Editing a minibinder against an Emticicia TonB family protein

A phenylalanine on a target loop, met by two of the binder's helices, is the landmark of this site. The target is a TonB family protein from Emticicia, possibly a single domain of it, and the binder has 76 residues. All structures and binding outcomes here come from computation, and none is measured.

Target sequence: MKKLIILALMLSTSTAFCQELKKVTDTSSPSPFTNIKEEYYVMKDAKKIKNGLYKKWVNNKLAEEGYYKDNQKDSTWIRYGVNQNVLAIGNYAKDEKTGIWKYFLPGGELEQAYDYADKKFVSVKADPSKTTYQVISGSDTTYEALSRPPTVIGGSSVYLQVIARNLRIPPGAFKRGANGRVYVRFIIDETGKASDYSVLKKGDKDLDAEAIRVVKLIEGWQPAMKGDTPVKVIHTIPISFL

Starting binder: MKQLKRYLYQMYRLIVQVDVPESVGEQLFDLLDEVEELAEEVGMPEEDKKEAFKFIYKLNDVANGDIDIDDVLKEI

Each design is made from, and compared with, the best so far, called the working design. Edits always name binder residues.

1. Binder Ile15 grazes target Ala164, while Phe29 lies against the target loop of Ser31, Pro32 and Phe33. What does Ile15Met/Phe29Ser do? Result: The pair is predicted to be neutral and is not kept. Met15 finds no steady partner, and Ser29 retains only Phe33. Binder Leu32 now reaches Phe33 and Asp30 forms a salt bridge with target Arg165, which may offset the missing ring.

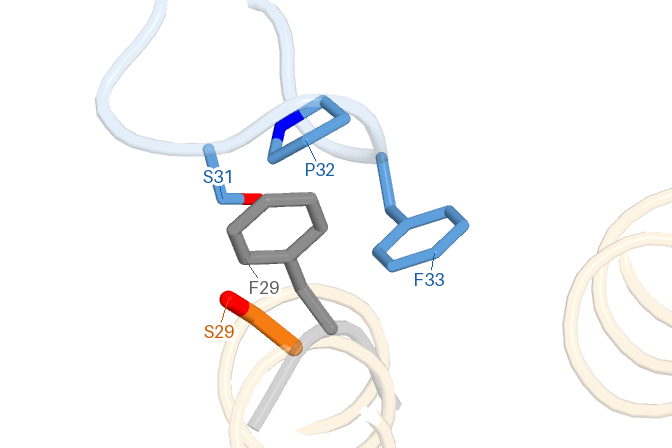
Phe29Ser beside target Ser31, Pro32 and Phe33, with the old side chain gray, the new one orange and target residues blue. Only one of the repeated predictions is pictured each time, with dashes for its possible hydrogen bonds; the text follows the consensus of the predictions, so the two can differ.

2. At the start of the second helix, binder Pro21 rests on target Val58, Ala63 and Gly81, and the backbone of Glu26 hydrogen-bonds to target Thr34. How does Pro21Trp/Glu26Ser fare? Result: Computed binding is about level, so the working design stands. Trp21 trades the proline's partners for target Arg79, and Ser26 adds a hydrogen bond to Thr34. Gains and losses may cancel.

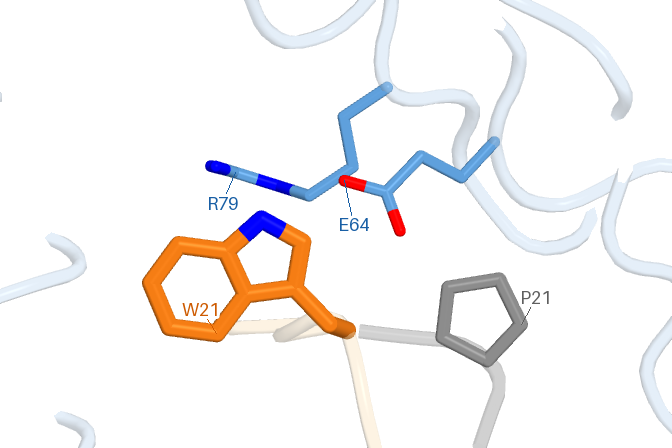
Pro21Trp near target Glu64 and Arg79, with the old binder overlaid on the new pose.

3. In the first helix, binder Leu14 sits among target Leu160, Ile163 and Ala164. What follows from Leu14Val? Result: Computed binding goes down, and leucine stays. Val14 touches only Ala164, and nearby binder Gln17 loses target Leu160. The shorter side chain probably cannot span this hydrophobic face of the target helix.

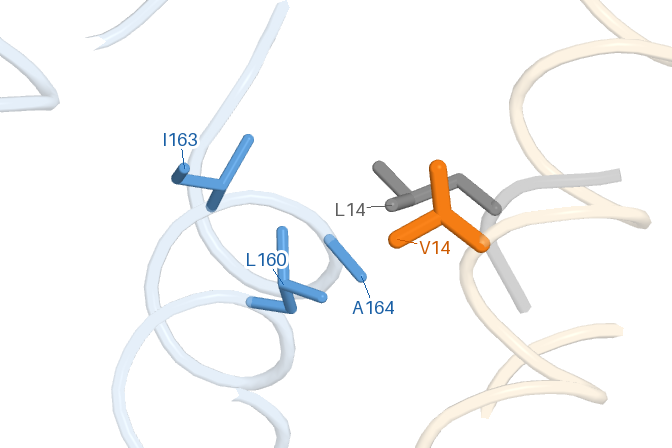
Leu14Val with target Leu160, Ile163 and Ala164.

4. Binder Phe29 again covers target Ser31, Pro32 and Phe33. What happens with Phe29His alone? Result: The prediction hardly moves, and the edit is set aside. His29 keeps Pro32 and Phe33 but misses Ser31. Together with the serine in design 1, this suggests that the position tolerates smaller, more polar residues.

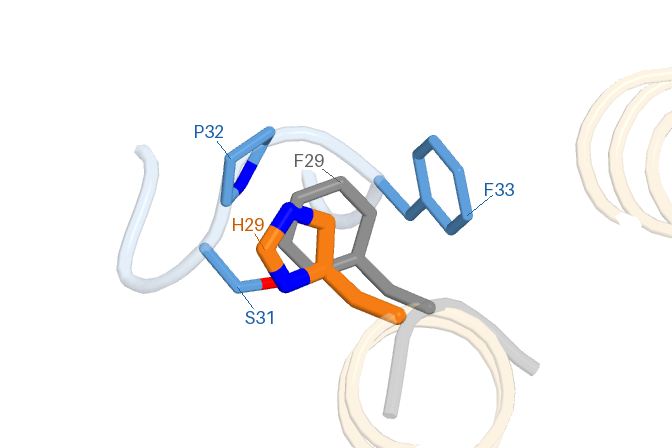
Phe29His with target Ser31, Pro32 and Phe33.

5. Binder Gly25 skims target Ser31, Phe33 and Thr34, and Leu38 nestles against target Ile169, Pro171 and Phe174. What is the effect of Gly25Val/Leu38Val? Result: This design comes out behind in the prediction and is dropped. Val25 meets Phe33, but Val38 holds only Phe174. Lost hydrophobic coverage is a plausible cause, though valine also suits helices poorly, and either edit could be responsible.

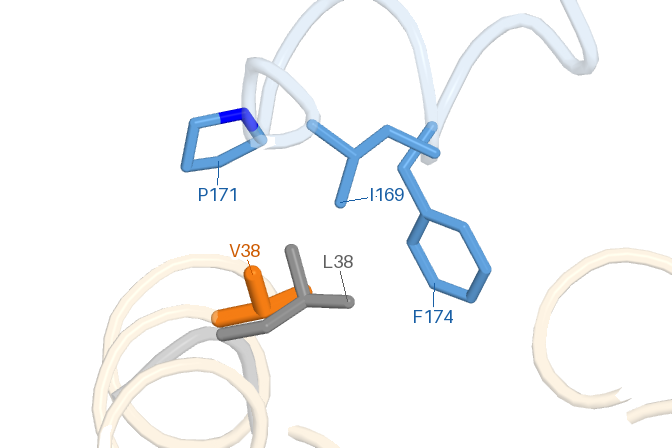
Leu38Val with target Ile169, Pro171 and Phe174.

6. Binder Val18 ends the first helix against target Leu160 and Gln161. Where does Val18Thr lead? Result: The edit is predicted to be beneficial, and this becomes the working design. Thr18 keeps both partners. Elsewhere, binder Tyr7, Val24 and Asn64 gain contacts with target Arg168, Val82 and Asn59, respectively. A hydroxyl in place of a methyl may suit a spot bordered by polar Gln161, but the local contacts do not explain the gain.

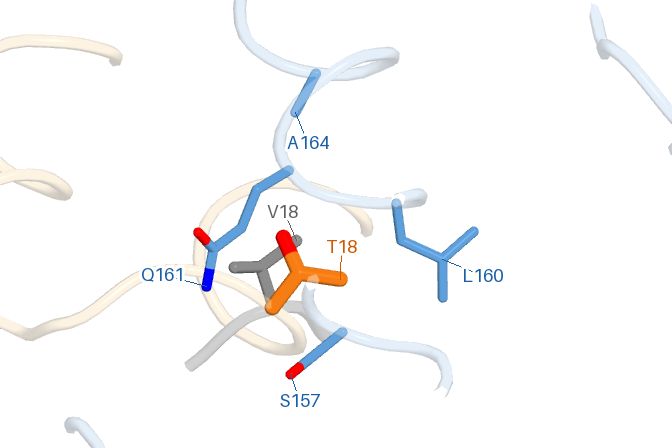
Val18Thr with target Ser157, Leu160, Gln161 and Ala164.

7. In the second helix, binder Gln27 lies along target Arg165. How does Gln27Leu compare? Result: The design is predicted to bind more weakly, so glutamine remains. Leu27 only brushes target Ala164 and Arg165. Glutamine's amide can hydrogen-bond to the Arg165 backbone, as it does in the starting model, and a branched, nonpolar side chain probably fits this polar spot less well.

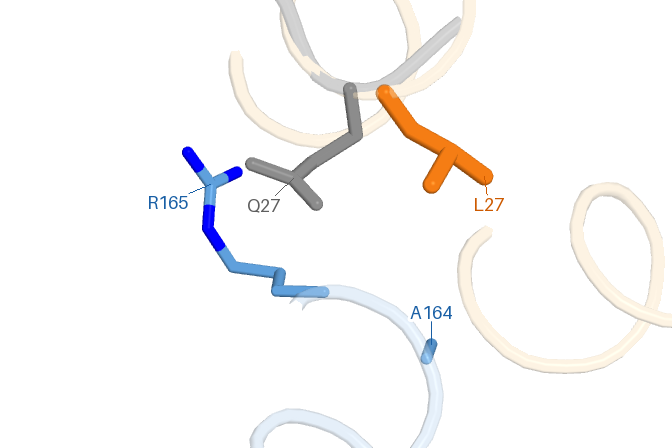
Gln27Leu with target Ala164 and Arg165.

8. Binder Val20, in a loop, has only a glancing contact with target Arg79. Binder Glu34 leans on target Arg168 and hydrogen-bonds to the Ile169 backbone. What does Val20Asp/Glu34Trp bring? Result: The combination is predicted to be neutral, and neither edit is carried forward. Asp20 forms a salt bridge with Arg79, while Trp34 lies against Arg168 and Ile169 without the hydrogen bond. One change may offset the other, or both may matter little.

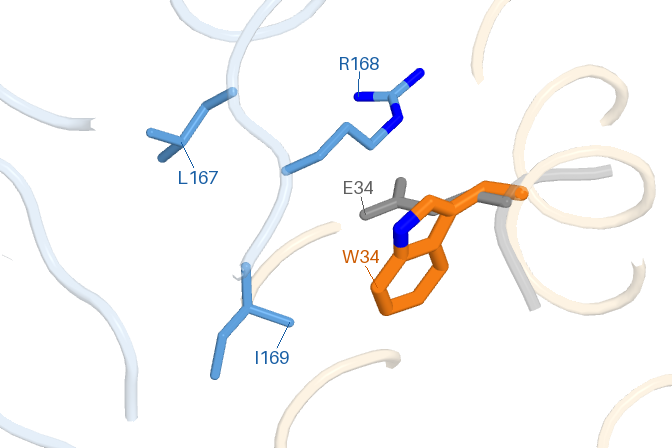
Glu34Trp with target Leu167, Arg168 and Ile169.

9. Binder Asp19, in the same loop, makes faint contact with target Leu87. What comes of Asp19Glu? Result: Computed binding is essentially unchanged, and aspartate stays. The longer Glu19 reaches target Gln161 and forms a salt bridge with Arg165. An exposed charge pair may repay little more than the cost of shedding water and fixing flexible side chains.

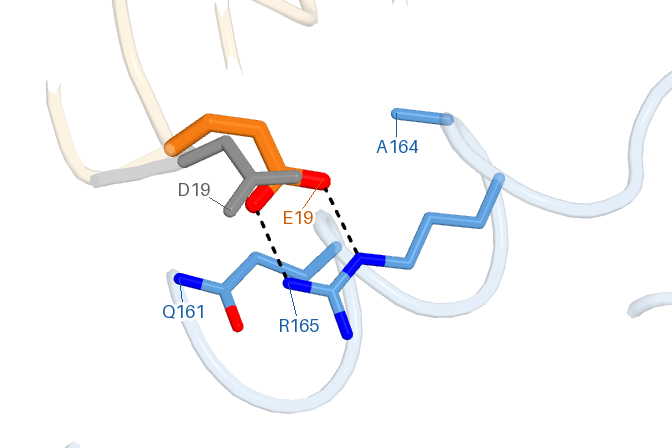
Asp19Glu with target Gln161, Ala164 and Arg165.

10. Binder Gln10 now lightly touches target Leu167, Ser240, Phe241 and Leu242, while Thr18 rests on target Leu160 and Gln161. How does Gln10Tyr/Thr18Leu turn out? Result: The pair is a predicted loss and is discarded. Tyr10 settles against Ser240, and Leu18 adds target Ala164, so the added contacts do not account for the decline. Leucine gives up the hydroxyl favored in design 6, but the bulky tyrosine could equally be the cause.

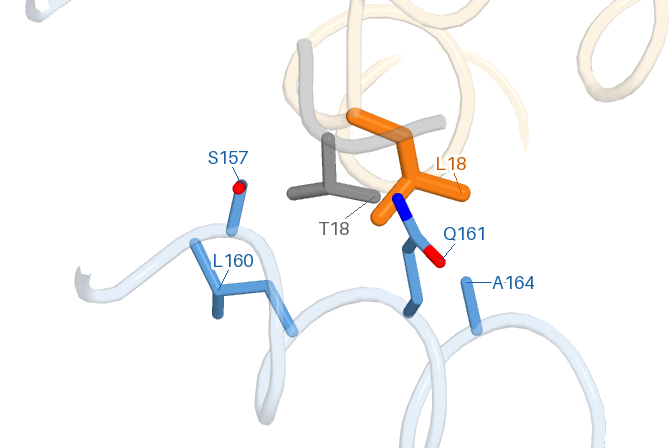
Thr18Leu with target Ser157, Leu160, Gln161 and Ala164.

11. Binder Val16 just reaches target Val82, and Leu28 presses against target Phe33, the landmark ring. What does Val16Thr/Leu28Tyr change? Result: Computed binding falls, leaving the working design as it is. Thr16 contacts Val82 and Tyr28 still meets Phe33, so no lost partner explains this. Tyrosine may be too large or polar there, although the two edits cannot be separated.

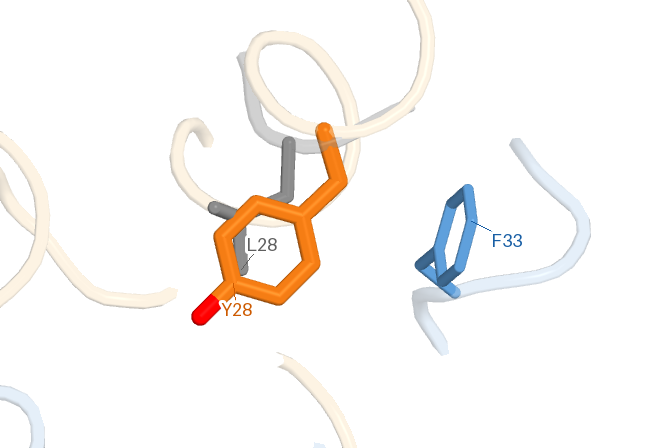
Leu28Tyr with target Phe33.

12. Binder Val20 and Ser23 sit at the fringes of target Arg79 and Arg165, respectively. What is the outcome of Val20Asp/Ser23Gly? Result: The pair comes out ahead in the prediction and becomes the working design. Asp20 again bridges to Arg79, Gly23 remains marginal to Arg165, and binder Glu22 gains target Ile36. Matching the arginine's charge is a plausible benefit. However, the same bridge appears in the neutral design 8, and glycine may help the helix settle, so the credit belongs to the pair.

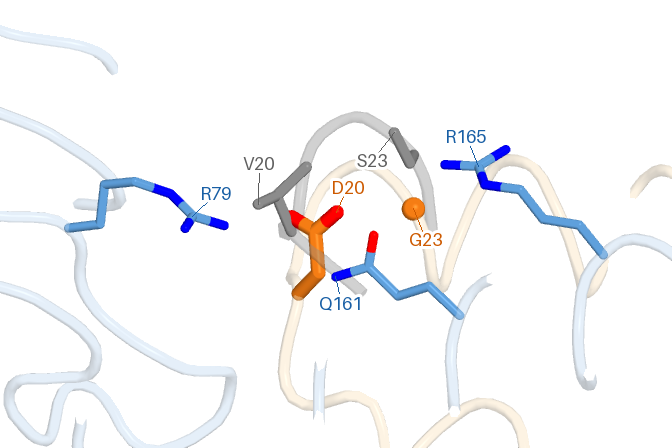
Val20Asp/Ser23Gly with target Arg79, Gln161 and Arg165.

13. In this working design, binder Gln10 hydrogen-bonds to the backbone of target Ser240 and touches Ser240 and Leu242. What about Gln10Asn? Result: No clear change is predicted, and glutamine is retained. Asn10 keeps the backbone bond and adds another to Ser240, but no longer reaches Leu242. Either amide seems able to serve this edge of the target strand.

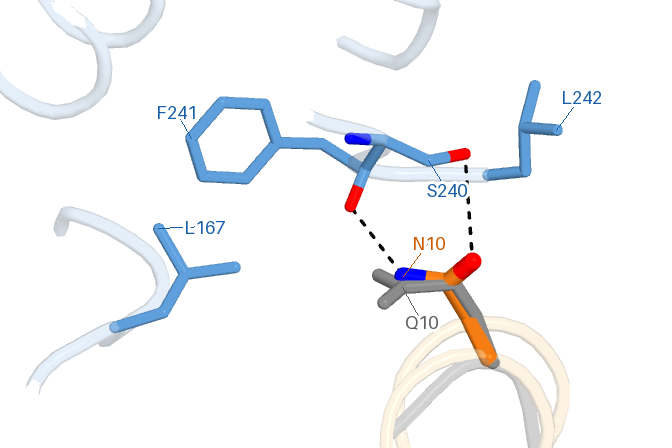
Gln10Asn with target Leu167, Ser240, Phe241 and Leu242.

14. Binder Tyr7 lies against target Ile169 and hydrogen-bonds to its backbone. Binder Glu34 also bonds to that backbone and touches target Arg168. How does Tyr7Gln/Glu34Trp perform? Result: It is predicted to be deleterious and is not adopted. Gln7 bonds to the target Leu242 backbone instead, Trp34 lies against Arg168 and Ile169, and binder Met11 loses target Leu167. Both hydrogen bonds to Ile169 are gone. Since Trp34 is tolerated in design 8, suspicion falls on losing Tyr7, though that edit is never tested alone.

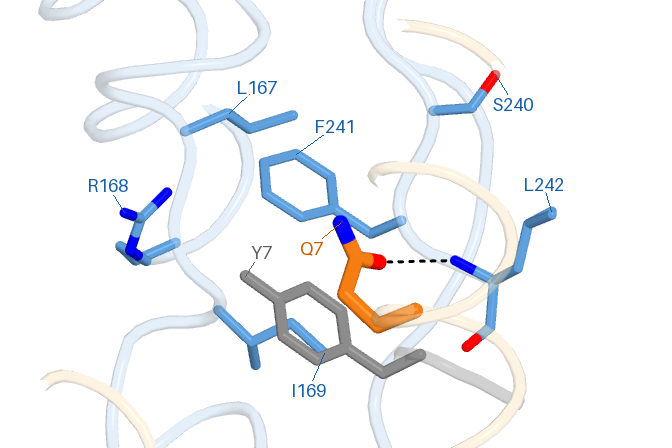
Tyr7Gln with target Leu167, Arg168, Ile169, Ser240, Phe241 and Leu242.

15. Binder Glu22 touches target Ile36 and forms a salt bridge with target Lys56, while Leu28 meets target Phe33. What does Glu22Asp/Leu28Ile yield? Result: Weaker binding is predicted, so both edits are dropped. Asp22 keeps the bridge but loses Ile36. Ile28 still touches Phe33, but binder Ile56 no longer does. The shorter acid or the altered branching may loosen the fit around this target loop.

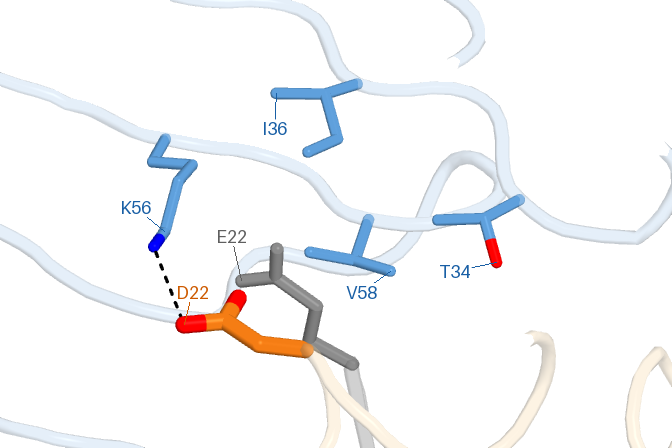
Glu22Asp with target Thr34, Ile36, Lys56 and Val58.

The best overall is design 12, which carries Val18Thr/Val20Asp/Ser23Gly and is predicted to bind more tightly than the start, with a confidently modelled interface.

Final binder: MKQLKRYLYQMYRLIVQTDDPEGVGEQLFDLLDEVEELAEEVGMPEEDKKEAFKFIYKLNDVANGDIDIDDVLKEI

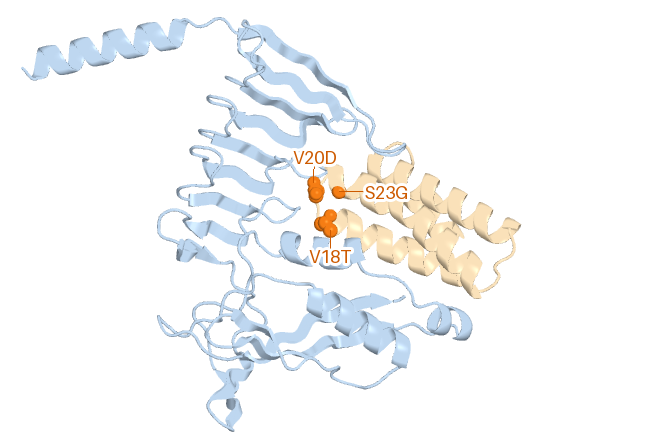
The final complex, with the target pale blue, the binder pale orange and side chains that differ from the start as orange spheres.

The predictions favor hydrophobic side chains with enough reach: binder Leu14 against target Ile163 and Ala164 and, on evidence from paired edits, Leu38 against Ile169, Pro171 and Phe174 and Leu28 against Phe33. They also appear to favor polar groups that meet the target backbone, with binder Tyr7 at Ile169, Gln27 at Arg165 and either amide at position 10 near Ser240.

Around the binder's first turn, the preferred combination is a small polar Thr18, an acidic Asp20 facing target Arg79, and Gly23, with Glu22 retained opposite target Lys56. Binder positions 19 and 29 look permissive. The predictions argue against shortening Leu14 or putting leucine at 27 and, less certainly, against shortening Leu38, replacing Tyr7 or Leu28, or adding bulk at 10 and 18 together. An extra contact or salt bridge does not by itself ensure a predicted gain.